User: The target is the molybdopterin-guanine dinucleotide biosynthesis protein B (MobB) domain-containing protein from Flavobacterium: MKYIIVKGAKSAGKSETINEVCRRLKPESISKVYFTEAGKIHLQKLFSTSDLSDGTYIITVRKKNILLVSGAPTQQRLSITTILESVNNLNMSPDFAIIAMRGLEKLKNFSTAKELERFGKCIYETKIWRIPSHKYNLTEEWNKRISYLTAITLHNIT
The starting design is a 94-residue minibinder: DEFVPVPDDEDFTEEDYESYNYSQARHYIPKMLDRMEDLVERGASLDASYAASVRTLIEVARDAKEKLGGPEGADLDAFIEKGEELAERLEARQ

Modelled complex:
């Protein structure tokens, strides 16, 4: 599995960034992954990209499965190992992943970048910061960020 | 294949992040343009979104050239030229 990491502090816009990349990819399907008790996984099909938030999603783009970890593992309180092992056990092994991560993971049991090395190869890492604008999503900086990450994703699933 | 990871460091300023991101782009964009060129030469079915994506890579490469400056930025000139030619070829196939 090839993957990219979107790093940033709390409120840097990691989930907003990944969710907008998803919208630009125009997915054929979107499923939210729910992690319930005792390692049970529940998939819920979403009918609109407006329902994307700080969760874990599997999307289909051009017949490829993409894992979106829009909320950082520390924010979801789920290790990336737990997420990926659970998804793999459903025979939904992703072809590509876009993973939010905090720049510093202070929680003892989280080492997201290190854990990911067992599941694939990091092909790109970007560090983002909060765009200081009330209308951040109308800025050239935002559009360049989203367009670039969308291009990276498209090139790696082709 | 040479992605060079930088250790996580919360002491990084926004200027450090920008420098990091453009340094990563400098190494990544040439690899992506080479991959895209290879796909075109193999006769891969590439729609208009791939021409637009190549144009995006060129734009980011120009930004990286301007921000990095010097020899690091100058290395991008050949890849920007290659990218423009590739984008034109992809656009002509529509």
Where does it sit?

Model: Its first two helices lie against the target's strand around Y124 to K127, the adjoining W129, and the helix from K144 to N156. Loops reach the target's R62 and G103. All structures and outcomes here are computed, not measured.

User: What do binder changes E14->A and N21->D do together?

Model: Predicted binding is reduced. In the first helix, A14 still touches the target's W129. D21 keeps the hydrogen bond to target T126 but loses contact with K127, including its backbone hydrogen bond. Aspartate lacks asparagine's amide donor, which may explain this, though neither change is tested alone.

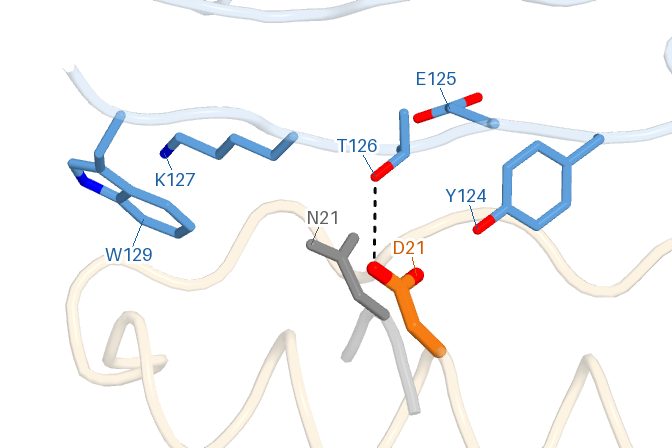
N21->D near target T126 and K127, with the old side chain gray, the new one orange and target residues blue. Here and below, any dashes link polar atoms that lie close in one sampled model; the text goes by what most predictions agree on, which may be fewer bonds.

User: And E14->F alone?

Model: This variant scores above the start and becomes the incumbent. Both side chains meet the target's W129, but a neutral aromatic ring plausibly suits tryptophan better than a carboxylate does. Binder L39 also gains contact with target T158.

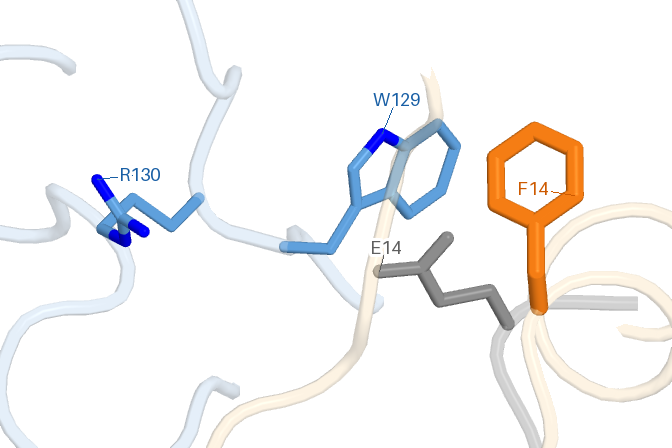
E14->F beside target W129 and R130.

User: What about Y28->I with A74->E?

Model: Predicted binding is about unchanged, so neither is kept. I28, in the first helix, retains tyrosine's contacts with target Y124 and I152 but gives up I123 and a hydrogen bond to N156. Binder position 74, in the third helix, has no consistent target contact either way.

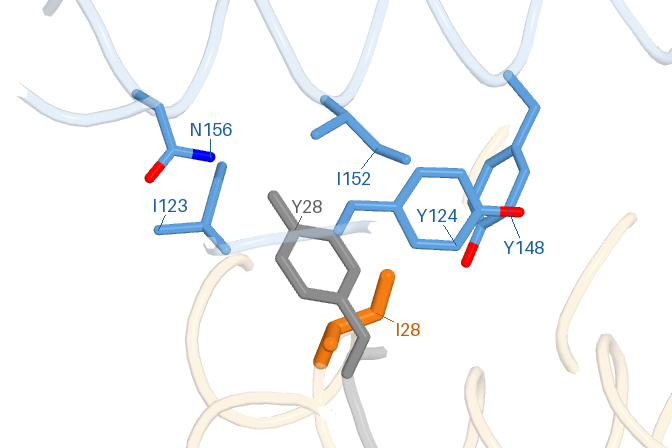
Y28->I among target I123, Y124, I152 and N156.

User: How do V6->S and F14->R fare?

Model: The pair is expected to help, and both are carried forward. S6 brushes the target's G8, A9 and G103, where the loop's valine had no lasting contact. R14 stays against target W129 and adds a salt bridge to E141. Arginine can lie along an aromatic ring while pairing with an acid, but the credit cannot be divided between the changes.

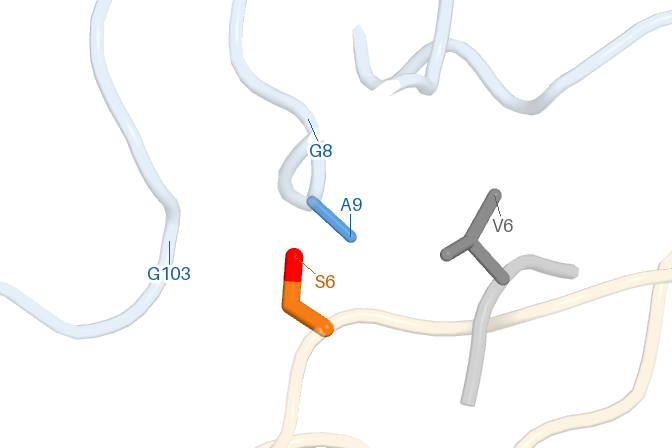
V6->S near target G8, A9 and G103, with the old binder laid onto the new pose.

User: What does Y28->I do by itself now?

Model: Predicted binding is improved, making this the incumbent. Here tyrosine touches target I123 and Y124, with no hydrogen bond to N156 left to lose, while isoleucine touches Y124 and I152. A compact hydrophobic group may fit this patch better. The earlier tie could reflect either A74->E or the different background.

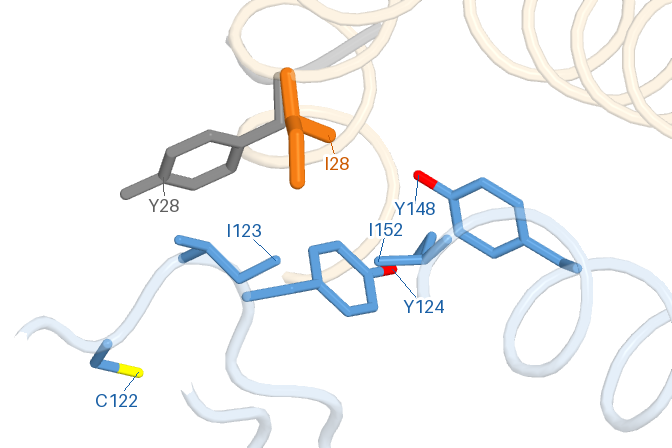
Y28->I beside target I123, Y124 and I152.

User: What happens with R14->Q?

Model: It scores level with the incumbent, which stays. Glutamine keeps the contact with target W129, while the binder settles differently and its D9 pairs with target R102. The incumbent's model no longer shows R14 bridging to E141, so positive charge seems dispensable here.

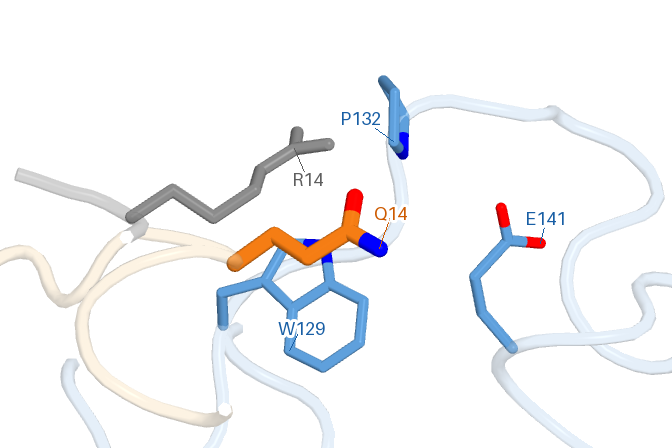
R14->Q near target W129, P132 and E141.

User: And Y50->E, in the second helix?

Model: Predicted binding is sharply reduced. Tyrosine rests against the target's R62, L154 and T158 and hydrogen bonds to R62 and T158. Glutamate offers only a salt bridge to R62, which apparently cannot replace the ring's broad coverage.

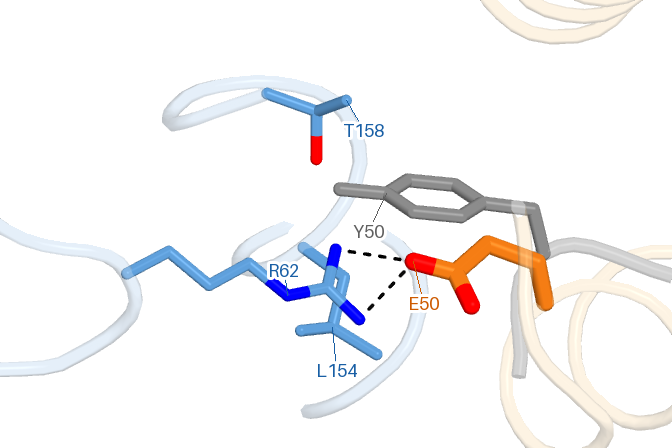
Y50->E among target R62, L154 and T158.

User: What about M32->W?

Model: This variant scores far below the incumbent. In the first helix, methionine touches target I152 and H155. Tryptophan keeps I152 and reaches Y124 and Y148, but leaves H155. The rigid ring probably fits poorly where a flexible chain can adapt.

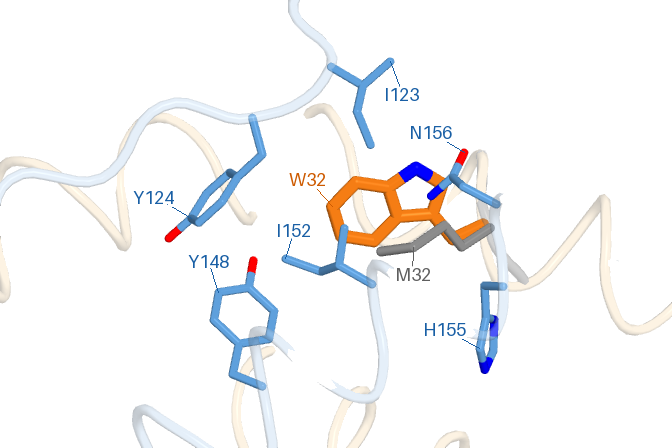
M32->W among target Y124, Y148, I152 and H155.

User: How does V54->Q fare?

Model: It is expected to hurt considerably. Valine, in the second helix, only grazes the target's H155, whereas glutamine hydrogen bonds to it. Elsewhere, binder Q24 loses its bond to the backbone of target E125. These contacts hardly explain so large a drop; a longer polar group may disturb the binder's own packing.

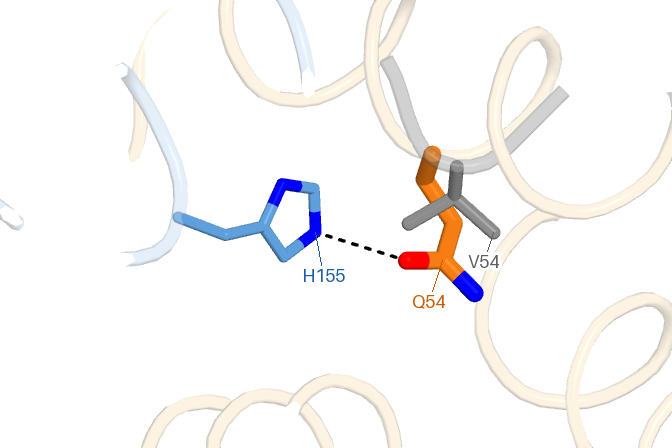
V54->Q beside target H155.

User: And E18->F?

Model: Predicted binding is reduced. The first-helix glutamate lies against target W129, but phenylalanine leaves it and just skims E141. Although binder F12 picks up W129, binder Y17 loses target K127. Being near a tryptophan seems insufficient reason to add a ring.

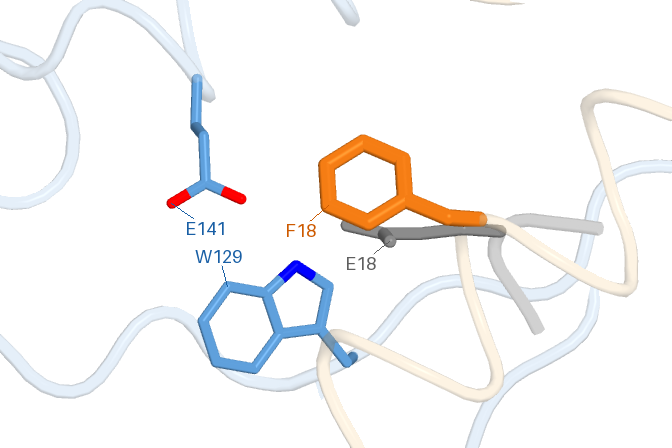
E18->F near target W129 and E141.

User: What does A25->G do?

Model: It scores below the incumbent. Alanine's methyl group, on the first helix, sits against the target's Y148, while glycine makes a backbone hydrogen bond to it instead. Lost nonpolar contact and glycine's tendency to loosen helices could both contribute.

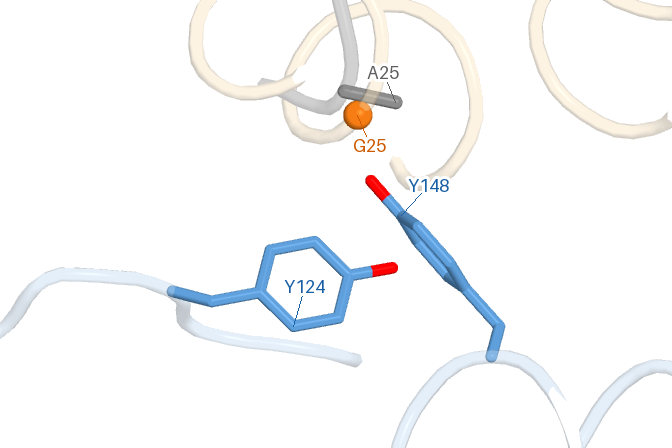
A25->G near target Y124 and Y148.

User: What about S6->D?

Model: Predicted binding is essentially unchanged, and serine stays. It lightly touches target A9 and G103, whereas aspartate rests on A9 and hydrogen bonds to its backbone. Binder D8 trades target G103 for L104, suggesting that this loop has comparable alternative arrangements.

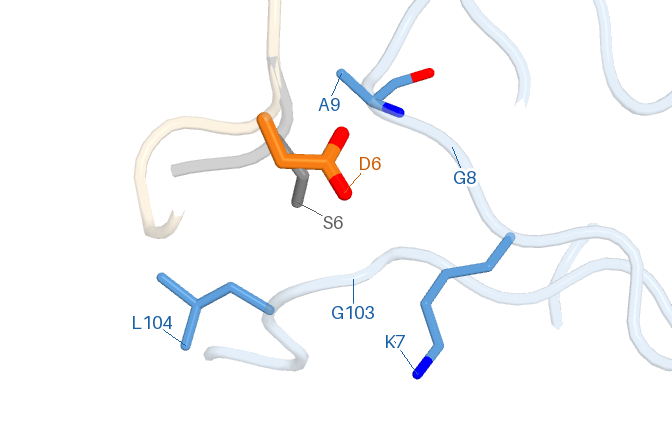
S6->D near target A9, G103 and L104.

User: How do Y20->W and V60->I fare together?

Model: They are expected to hurt. In the first helix, Y20 lies along target E125 and K127 and hydrogen bonds to E125. W20 bonds to that residue's backbone instead and touches T126 and K127. In the second helix, I60 meets target Y148 as valine does. Either enlargement could be responsible.

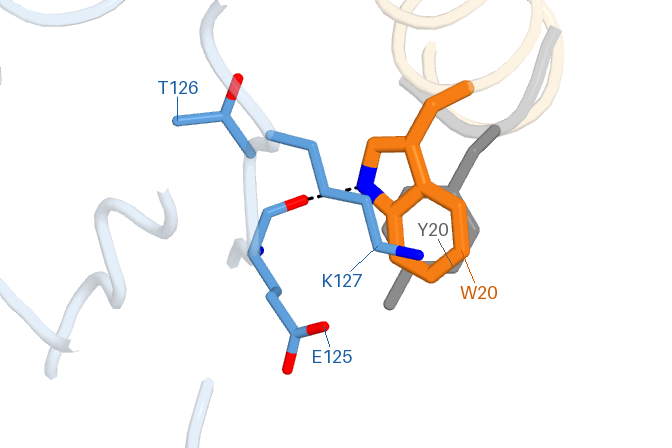
Y20->W beside target E125, T126 and K127.

User: And S6->I with E59->D?

Model: The variant scores about even, so the incumbent remains. The binder repositions, with I6 meeting target E125 and T126 rather than A9 and G103. In the second helix, the shorter D59 loses contact with target K144 but also escapes the like charge of E140. Gains and losses may cancel.

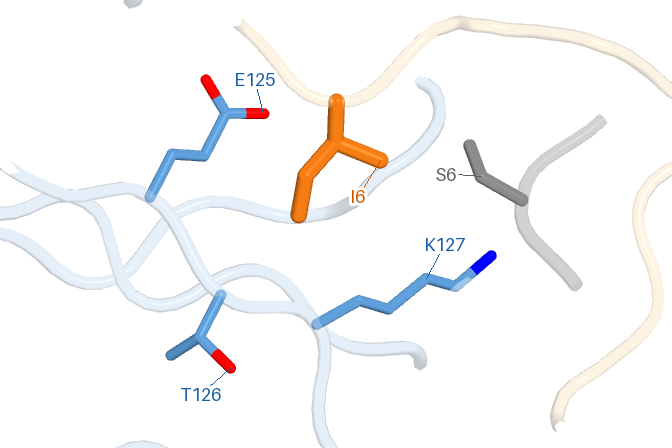
S6->I near target E125, T126 and K127, with the old binder laid onto the new pose.

User: What happens with R14->E?

Model: Predicted binding is reduced. Glutamate still touches target W129 but brings negative charge near E141, and the binder moves, its Y17 losing target K127. Repulsion would fit the other results here: phenylalanine beats glutamate, and glutamine matches arginine.

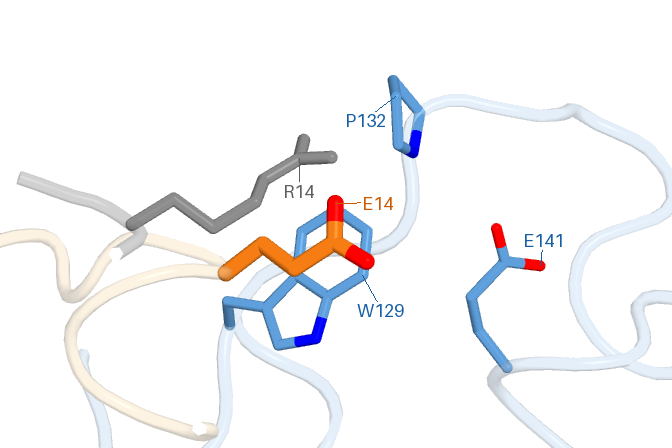
R14->E near target W129, P132 and E141.

User: Which design is best overall?

Model: The one carrying V6->S, E14->R and Y28->I, which scores far above the start and has a confidently predicted interface: DEFVPSPDDEDFTREDYESYNYSQARHIIPKMLDRMEDLVERGASLDASYAASVRTLIEVARDAKEKLGGPEGADLDAFIEKGEELAERLEARQ

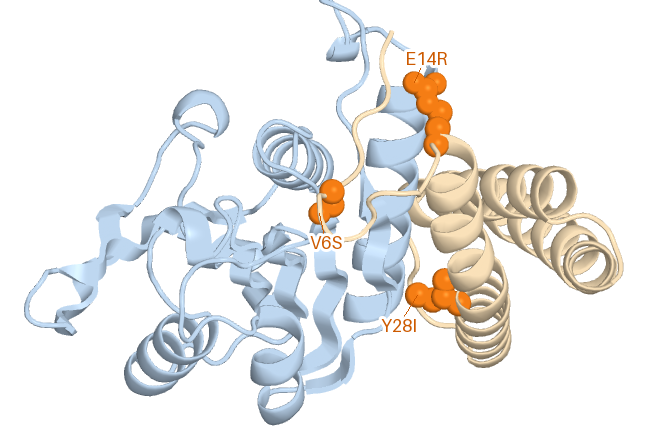
The final complex, with the target pale blue, the binder pale orange and side chains that differ from the start as orange spheres.

User: What does this target want from a binder?

Model: The predictions favor a closely fitted, largely nonpolar face against the target's Y124, Y148, I152 and H155: alanine at binder position 25, isoleucine at 28 and flexible methionine at 32, with valine at 54 alongside. They favor tyrosine at 50 to cover target R62, L154 and T158. Near target W129, they favor a nonacidic residue such as arginine or glutamine at 14, and glutamate over phenylalanine at 18.

Binder Y20 and N21 hydrogen bond to the target's strand and seem worth keeping, though they are changed only in pairs with other positions. Loop position 6 appears tolerant.

The predictions most strongly disfavor glutamate at 50, tryptophan at 32 and glutamine at 54, and also disfavor glycine at 25 and glutamate at 14. A new hydrogen bond or salt bridge does not by itself improve predicted binding.